Tuning an antibody Fv against an Archangium carrier domain protein

The target is a carrier domain-containing protein from Archangium, and the sequence here may be just one domain of it. The site is a stretch of loops and helices toward its C-terminal end, where acidic residues lead into a mix of polar, aromatic and aliphatic ones.

Target: MSARSTEDIQRWLVERVAGFLELTPTDIDVRAPFQHYGLDSMEQLRVIGELETWLQRELDETLLRQYPTIESVAAFLSKAA

Starting Fv: VH: QVQLVQSGAEVKKPGSSVKVSCKASGGTFSKSRVSWVRQAPGQGLEWMGWIDPFFDYANYAQKFQGRVIITADESSNTAYMELNSLKSEDTAVYYCAKGDQVESGDKISPPNLHFLIWGQGTMVTVSS VL: DIVLTQTPLSLPVSLGDQASISCRSSQSLLDSKGNNYLHWYLQKPGQSPKLLIYKGSNRASGVPDRFSGSGSGTDFTLKISRVEAEDLGVYFCSQTLFGSPYTFGAGTKLELK

The two are predicted to dock like this:
């Protein structure tokens, strides 16, 4: 169990969100809300589940709704995890 | 119990800027989200934005994007709201407000988002 | 943005009356875990708002049990079983469903007849 930097978490999230949306990582704007890309609540829950596995920490299911951009949730997780 | 103590009333001219402070007393901001909410005379409440002080990360209501800057200084337990290019319709009482920390054991959770603790308010008057 | 519509905007009462205030949301405030992100505040004249009810029905610490919140999704109600003088003021509902923006209802003024 190791701390992740904000940059590591952002990169990880960019790859996963791009994958779900069938985009390339360079198409992802880390400042855009998840709803802007059409990432629905079920997909957000799946991203949370994958984050839990990667971080080896239990996460609240509402995190991507309450920190609605990759930039915001990465900043939060880098300090909280 | 934490209290939020705000800076004093200000009178400003149109086109100028104001910076209101909000200091946590009797504790720290903790892992809480601090919001700024304003109330024009005789009007309702209007949310302006929030900051997560530990990360120095702020989010703004679209109406204020580009005019408002919300910051925090962790060493002084103080959050700030700066509003630029002031207009007469910016005359209002400005409040800072925060929720409690969530103590969820091992689960990483967002803070409580309801506003349990409010500052006393800061009157900003914009007059020509 | 989520619009909250409060009714009535003014509610004249006599002390001891039961009072009921409605807040209707333009979209559901219920999350996938069954939580309603709707909160109620009271603002007495010359004071900051104070939290009464959070997440639809939970009373904040120190709030008398004559205050109750009910409803789910888009329709919420704040009830006061017996109005006391200290209950007079403006009641606001507020929502925090998404991280941004937070919004408020226009307020309901509870005042003596």
């Amino acid at each position: 169990m190791s701390a992740r930097s904000t940059e590591d978490i952002q990169r990880w999230l960019v790859e996963r969100v791009a994958g779900f949306l069938e985009l390339t990582p360079t198409d992802i704007d880390v400042r855009a809300p998840f709803q802007h890309y059409g990432l629905d609540s079920m997909e957000q829950l799946r991203v949370i589940g994958e984050l839990e596995t990667w971080l080896q920490r239990e996460l609240d299911e509402t995190l991507l709704r309450q920190y609605p951009t990759i930039e915001s949730v990465a900043a939060f997780l880098s300090k909280a995890a | 119990q934490v209290q939020l103590v705000q800076s004093g009333a200000e009178v400003k001219k149109p086109g100028s800027s104001v910076k209101v402070s909000c200091k946590a007393s009797g504790g720290t901001f903790s892992k809480s989200r601090v919001s700024w909410v304003r109330q024009a005379p005789g009007q309702g409440l209007e949310w302006m934005g929030w900051i997560d002080p530990f990360f120095d990360y702020a989010n703004y209501a679209q109406k204020f994007q580009g005019r408002v800057i919300i910051t925090a200084d962790e060493s002084s337990n103080t959050a700030y709201m700066e509003l630029n290019s002031l207009k007469s319709e910016d005359t209002a009482v400005y409040y800072c407000a925060k929720g409690d920390q969530v103590e969820s054991g091992d689960k990483i959770s967002p803070p409580n988002l309801h506003f349990l603790i409010w500052g006393q308010g800061t009157m900003v008057t914009v007059s020509s | 943005d989520i619009v909250l519509t409060q009714t009535p905007l003014s509610l004249p009462v006599s002390l001891g009356d039961q009072a009921s205030i409605s807040c209707r949301s333009s979209q559901s405030l219920l999350d996938s875990k069954g939580n309603n992100y709707l909160h109620w505040y009271l603002q007495k004249p010359g004071q900051s708002p104070k939290l009464l009810i959070y997440k639809g029905s939970n009373r904040a610490s120190g709030v008398p049990d004559r205050f109750s919140g009910s409803g789910s999704g888009t329709d919420f109600t704040l009830k006061i079983s017996r109005v006391e003088a200290e209950d007079l003021g403006v009641y606001f509902c507020s929502q925090t469903l998404f991280g941004s923006p937070y919004t408020f209802g226009a307020g309901t003024k509870l005042e003596l007849k």

All structures here are predicted, and every verdict on binding is computed from them rather than measured. H: and L: mark the binder's heavy and light chains, and unprefixed residues belong to the target. Numbering runs sequentially along each chain, without an antibody scheme.

In the starting model, CDR-H3 runs along R57 to D60, with H:I108 hydrogen bonding backbone to backbone with E58 and D60. CDR-H2 covers Y67 and the helix bearing F76, while the light chain meets D60, E61, R65 and Q66. Each mutant is built on and compared with the baseline, meaning the best design so far.

Under H:K31L + H:P110W + H:L113S, the interface is predicted to become much weaker, and the baseline stays. H:P110 sits against D60, L63 and Q66, H:L113 touches Q66, and H:K31 has no steady contact. The mutant cannot be placed reliably on the target. A tryptophan may not fit the proline's space, but the three mutations cannot be separated here.

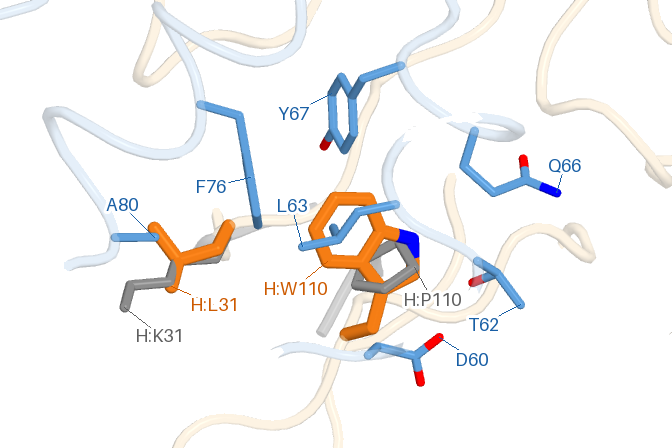
H:P110W and H:K31L are overlaid on the earlier pose near D60, L63, Q66 and Y67, with old side chains gray, new ones orange and target residues blue. Throughout, dashed lines are the polar contacts of just the one model drawn; the discussion ignores those that don't recur across predictions.

The H:F54M + H:F55L + H:K107R mutant shows essentially unchanged predicted binding and is not kept. H:L55 touches A75, F76 and K79 as the phenylalanine did, and H:R107 follows the lysine along E58 to D60, so both behave as conservative swaps. H:M54 engages K79 more closely, while the L:D31 salt bridge to R65 disappears.

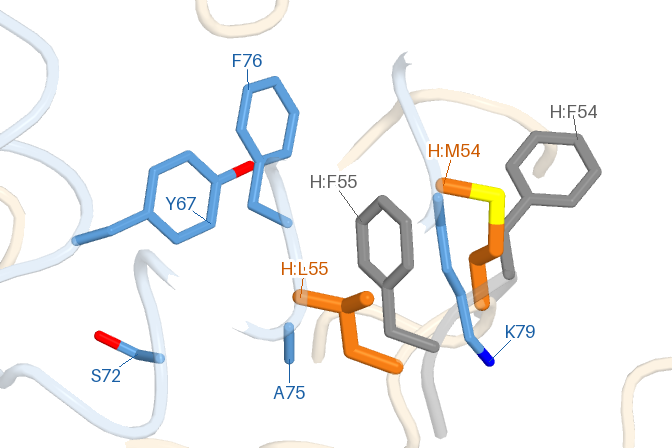
H:F55L and H:F54M are shown with Y67, S72, A75, F76 and K79.

Computationally, the binder carrying H:S30R + H:F55I + H:V102R binds more favorably than the baseline and replaces it. The branched H:I55 keeps A75 and F76 and trades K79 for Y67 and S72. In CDR-H3, H:R102 forms a salt bridge with D60 where valine had no steady contact. H:R30 stays clear of the target, so the other two mutations are the likelier contributors.

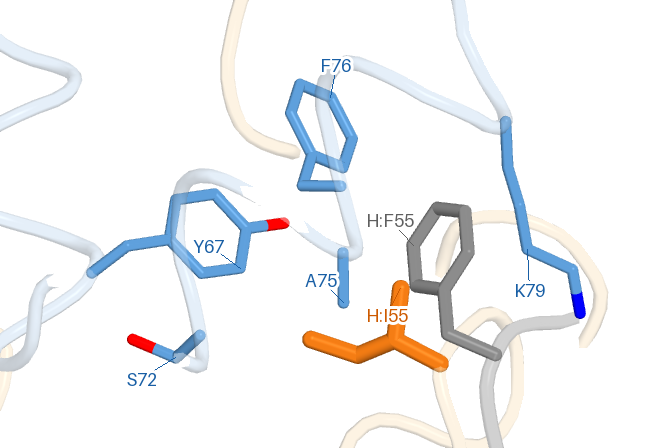
H:F55I is shown among Y67, S72, A75, F76 and K79.

Under H:F54E + L:L30V, the interface is predicted to become stronger, and both mutations carry forward. H:E54 gives up the ring's contacts with F76 and A80 but stays against K79. An acid beside that lysine is plausibly favorable, although no salt bridge is modelled. Neither L:L30 nor L:V30 holds a target contact, but nearby L:S32 gains a backbone hydrogen bond to E61 and L:Y37 reaches T62.

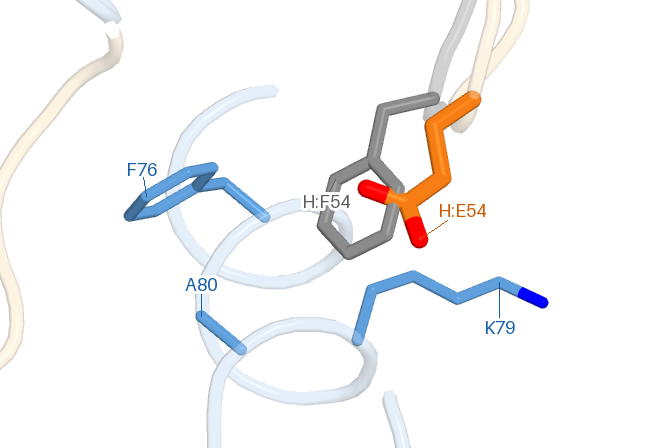
H:F54E is shown beside F76, K79 and A80.

The L:T96I mutant shows about the same predicted binding, so threonine stays. This CDR-L3 position loses its backbone hydrogen bond to Q66, while H:R33 and H:Y57 gain contacts with Y67. The gains and losses may roughly cancel.

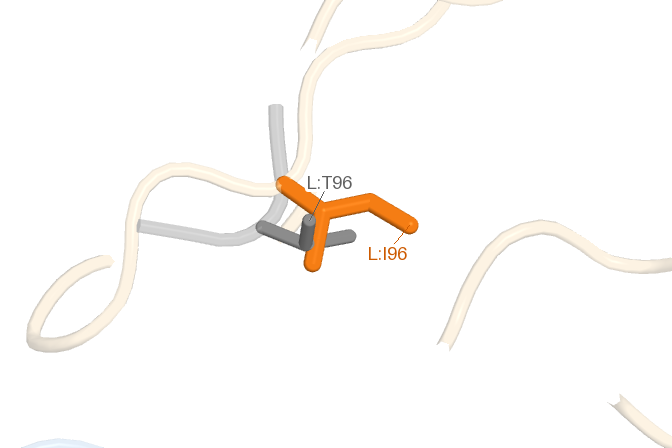
L:T96I is shown with no target residue close enough to draw.

Computationally, the binder carrying H:E54L + H:Y57F + L:Y37I binds less favorably than the baseline and is dropped. H:L54 adds A80 to its K79 contact, and H:F57 adds Y67 and P68 to S72, but L:I37 no longer reaches T62. The extra hydrophobic contact apparently fails to repay what is removed, which includes the acid beside K79.

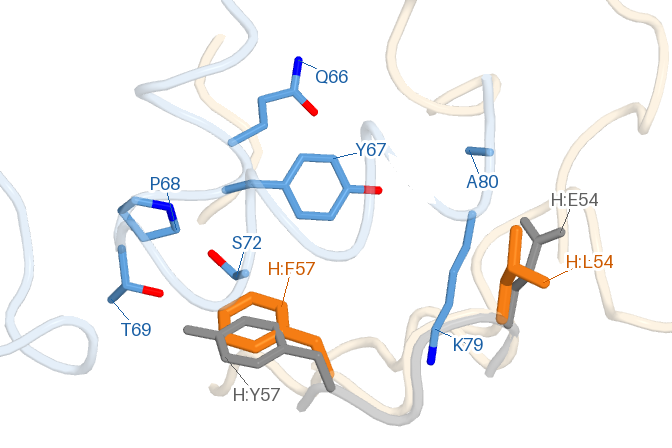
H:Y57F and H:E54L are shown with Y67, P68, S72, K79 and A80.

Under H:I55F + H:R102V + H:H114D, the modelled interface becomes far weaker, and the baseline holds. The restored H:F55 touches F76 and K79 but misses Y67 and A75, which isoleucine reaches. H:R102 lies against F76 and A80 in the current baseline, and the short valine loses both. Neither H:H114 nor H:D114 has a steady contact. This supports the value of H:I55 and H:R102 as a pair, though the new charge in CDR-H3 may share the blame.

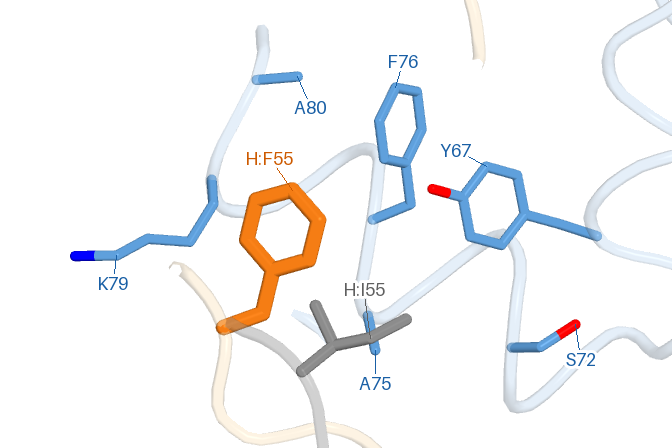
H:I55F is shown with Y67, S72, A75, F76, K79 and A80.

The L:F98L mutant shows reduced predicted binding and is set aside. Both side chains rest against R65 from CDR-L3, and the heavy chain even gains contacts with Y67 and F76. The contacts do not explain the decline.

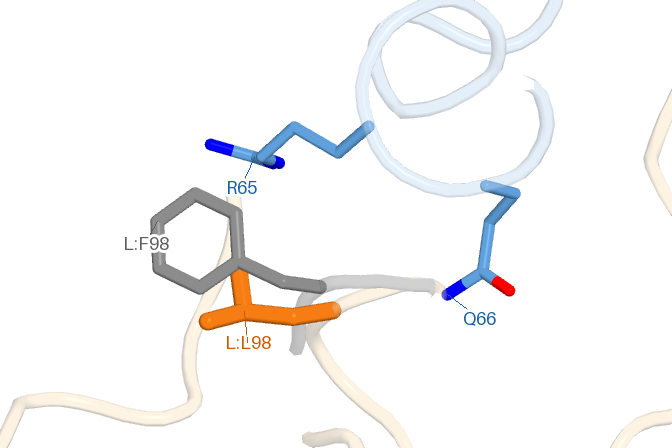
L:F98L is shown next to R65 and Q66.

Computationally, the binder carrying H:D52Q + H:E54L binds far less favorably than the baseline, and neither mutation is kept. H:Q52 still hydrogen bonds to Y67, and H:L54 spreads over F76, K79 and A80, while H:I108 loses A80 and A81. Both mutants containing H:E54L take A80 away from H:I108, so the leucine may compete with CDR-H3. Removing two acids from CDR-H2 could also matter.

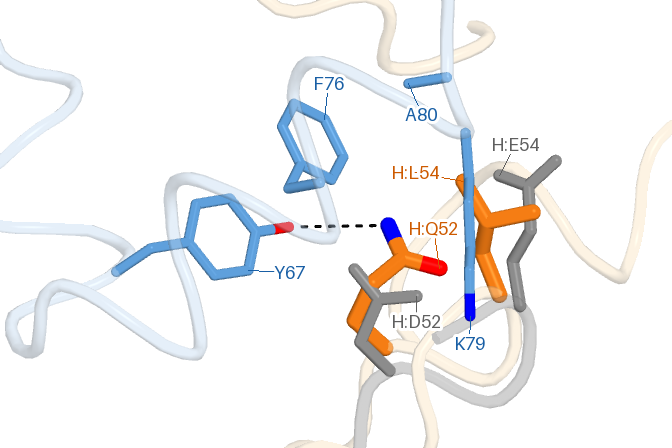
H:D52Q and H:E54L are shown with Y67, F76, K79 and A80.

Under H:Y57P + L:F98I, the interface is expected to become much weaker, so the pair is discarded. H:Y57 leans on S72, whereas the proline only grazes E71. L:I98 still meets R65, but its neighbor L:G99 loses a main-chain hydrogen bond to that residue. Proline may distort CDR-H2, and the beta-branched isoleucine may shift CDR-L3; either could account for the drop.

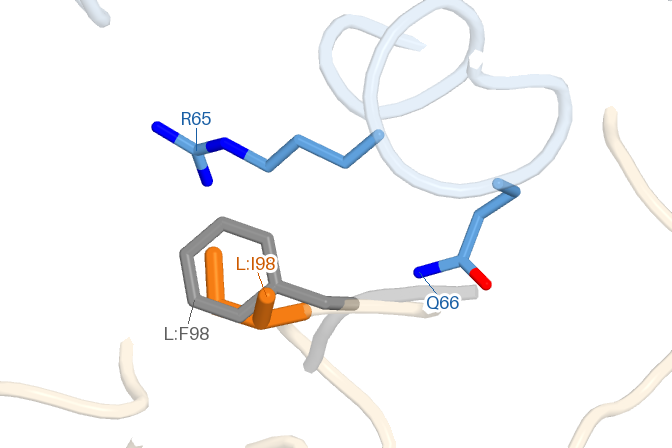
L:F98I is shown beside R65 and Q66.

The H:D106P + H:K107G + L:D31P mutant shows reduced predicted binding and is not carried forward. H:D106 makes a backbone hydrogen bond to R57 and H:K107 lies along E58, L59 and D60, but their replacements merely brush E58. L:P31 stays against E61 while removing an acid that sat close to it. Any relief of that repulsion seems outweighed by the looser hold of CDR-H3 on the target's acidic loop.

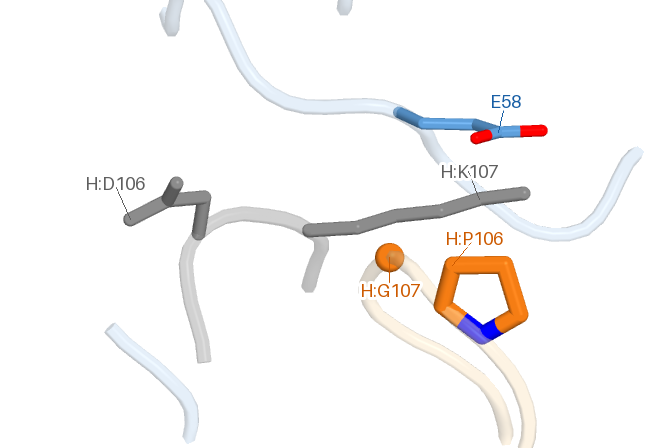
H:D106P and H:K107G are shown near E58, with the old binder overlaid on the new pose.

Computationally, the binder carrying H:P110S + L:F98W binds less favorably than the baseline and is dropped. H:S110 gains hydrogen bonds to D60 and T62 but gives up the proline's contact with L63. L:W98 keeps R65 and extends to Q35. New hydrogen bonds need not pay for lost nonpolar packing and a more flexible loop, which may be the case here, although the tryptophan could also be responsible.

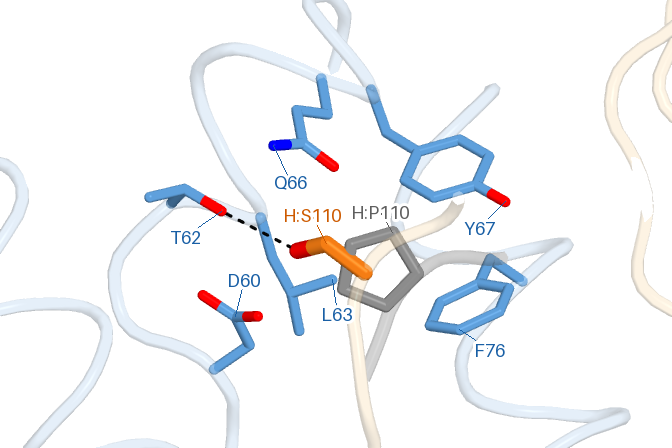
H:P110S is shown with D60, T62, L63, Q66, Y67 and F76.

Under H:P110K, the interface is predicted to become far weaker, and proline stays. With the ring gone from its place against D60, L63 and Q66, the complex has no dependable modelled arrangement. This single mutation shows how sensitive the position is. Lysine might look like a partner for D60, but a long, charged side chain probably suits this close-fitting spot poorly, much as the bulky tryptophan may have.

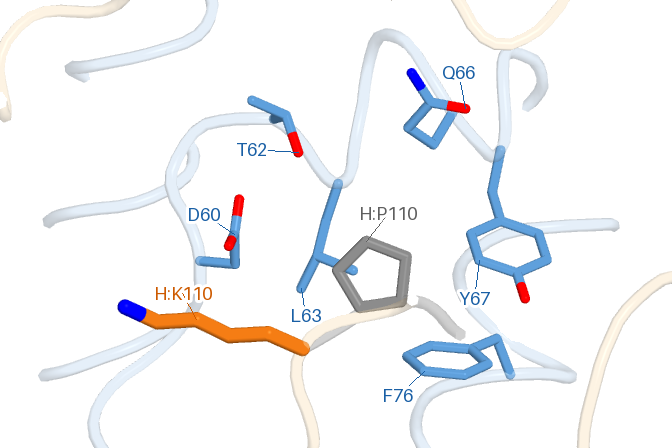
H:P110K is overlaid on the earlier pose among D60, T62, L63, Q66, Y67 and F76.

The L:F98P mutant shows improved predicted binding and becomes the baseline. Where phenylalanine rested on R65, proline sits against T62 and Q66. The heavy chain adjusts too, with H:R33 hydrogen bonding to Y67, H:Y57 touching Y67 and H:I108 reaching L77, while L:S32 lets go of E61. Leucine, isoleucine and tryptophan all stayed on R65, so the benefit plausibly comes from proline reshaping CDR-L3 and seating it differently.

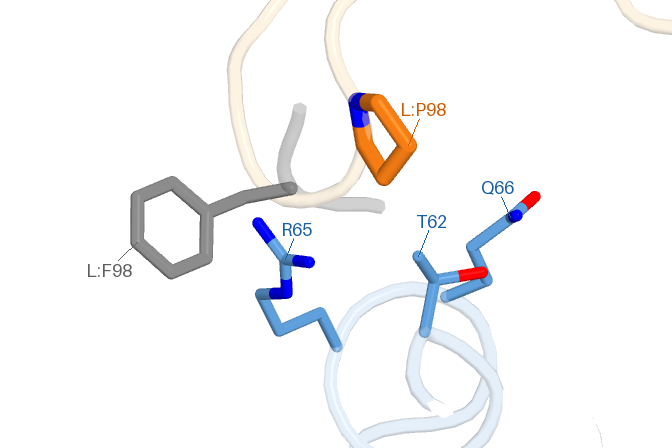
L:F98P is shown with T62, R65 and Q66.

Computationally, the binder carrying H:D52Y + H:G105K binds far less favorably than the baseline and is rejected. In the baseline, H:D52 touches and hydrogen bonds to Y67, and H:G105 makes a backbone hydrogen bond to R57. The mutant yields no trustworthy complex, so its contacts are unknown. Tyrosine could crowd Y67, and lysine could disfavor a CDR-H3 turn that glycine allows.

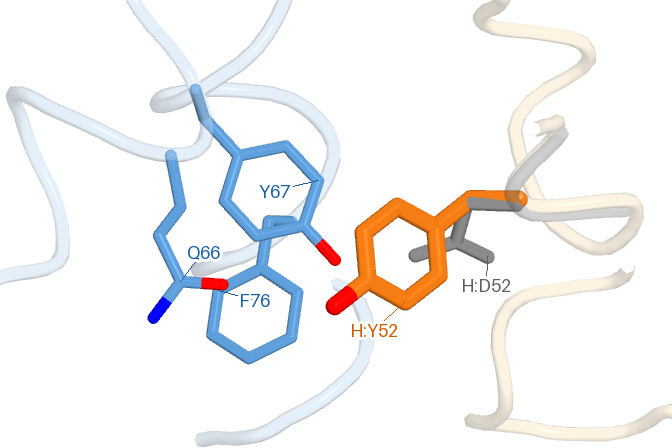
H:D52Y is overlaid on the earlier pose near Q66, Y67 and F76.

Under L:K33S, the interface is predicted to become neither stronger nor weaker, and lysine is retained. L:K33 lies against E61 from CDR-L1, and serine replaces that contact with a hydrogen bond. A positive charge seems unnecessary here, even next to an acid.

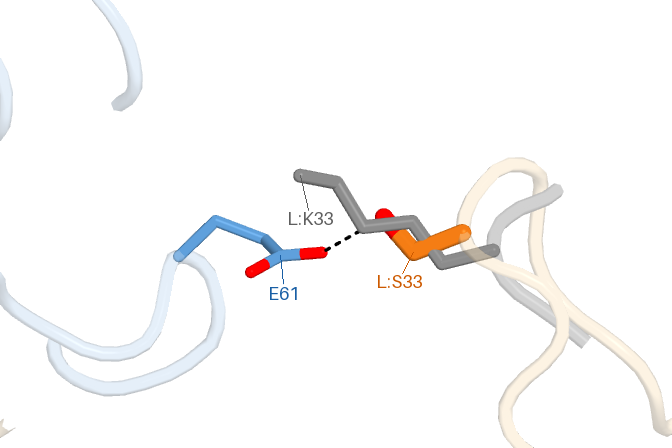
L:K33S is shown beside E61.

The H:R33W mutant shows roughly unchanged predicted binding, so arginine stays. From CDR-H1, H:R33 hydrogen bonds to Q66 and Y67. Tryptophan keeps a hydrogen bond to Y67 and lies against both residues. The position appears to accept either large side chain, perhaps because each can donate a hydrogen bond while covering the same surface.

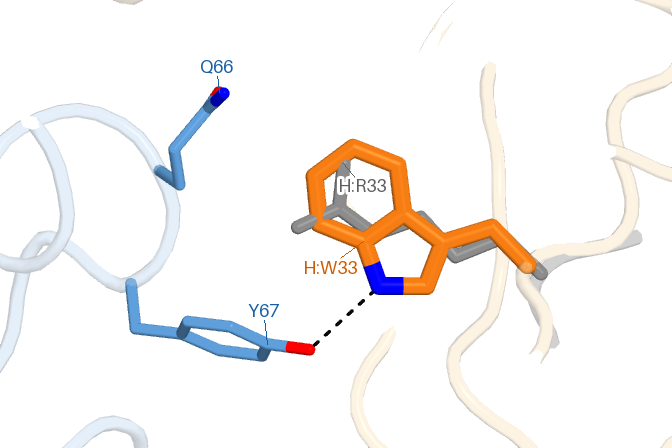
H:R33W is shown with Q66 and Y67.

Computationally, the binder carrying H:L113S binds more favorably than the baseline, and the mutation is kept. H:L113 touches Q66 from CDR-H3, while serine has no steady target contact, so the contacts do not account for the gain. A smaller, polar residue might let the loop settle more comfortably. This mutation was also in the very first mutant, a reminder that a poor combination can contain a mutation that helps in another setting.

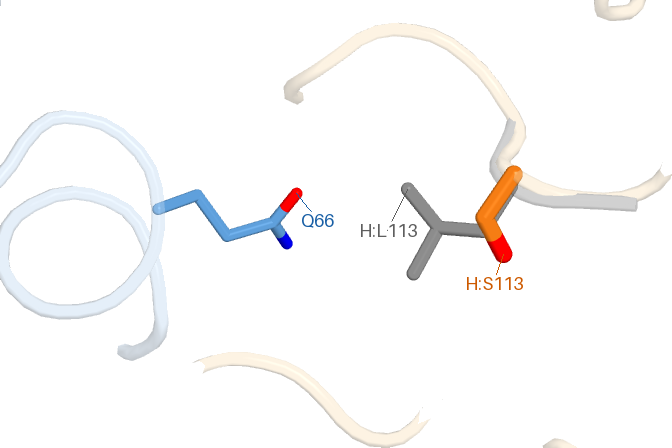
H:L113S is shown near Q66.

That last mutant is the best design overall. It carries H:S30R + H:F54E + H:F55I + H:V102R + H:L113S + L:L30V + L:F98P, has a confidently modelled interface, and is predicted to bind far better than the starting Fv.

Final Fv: VH: QVQLVQSGAEVKKPGSSVKVSCKASGGTFRKSRVSWVRQAPGQGLEWMGWIDPEIDYANYAQKFQGRVIITADESSNTAYMELNSLKSEDTAVYYCAKGDQRESGDKISPPNSHFLIWGQGTMVTVSS VL: DIVLTQTPLSLPVSLGDQASISCRSSQSLVDSKGNNYLHWYLQKPGQSPKLLIYKGSNRASGVPDRFSGSGSGTDFTLKISRVEAEDLGVYFCSQTLPGSPYTFGAGTKLELK

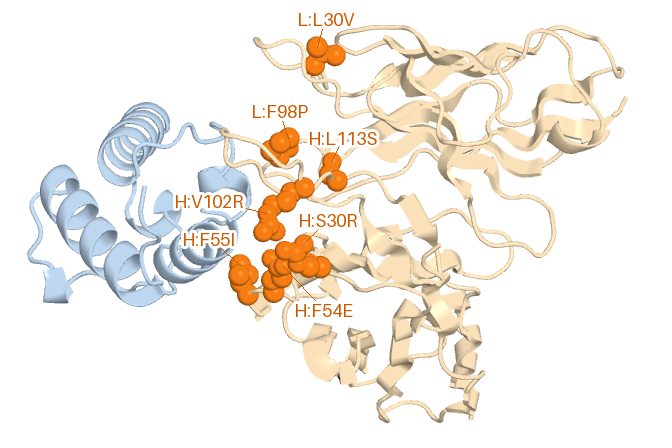
The whole final complex is shown with the target pale blue, the binder pale orange and the side chains that differ from the start as orange spheres.

For this target, the predictions favor a CDR-H3 that follows R57 to D60 closely. H:G105 and H:D106 supply backbone hydrogen bonds, a long basic residue such as H:K107 lies along the acidic loop, and H:I108 pairs with the target's backbone while reaching L59, F76 and L77. H:P110 is best left as a compact proline against L63, since every mutant replacing it fares worse.

Around Y67 and the F76 helix, the models favor the small hydrogen-bonding H:D52 between the aromatic H:W50 and H:Y57, with a large donor such as arginine or tryptophan at H:33. They also favor aliphatic H:I55, long H:R102 and acidic H:E54 near K79, though each was only tested alongside other mutations. Near Q66, single mutations support proline at L:98 and serine at H:113.

The predictions argue against bulky or charged residues at H:110 and leucine at L:98. With less certainty, because the mutations came in groups, they also argue against enlarging H:D52, putting leucine at H:54 or proline at H:57, and replacing H:D106 and H:K107 with proline and glycine.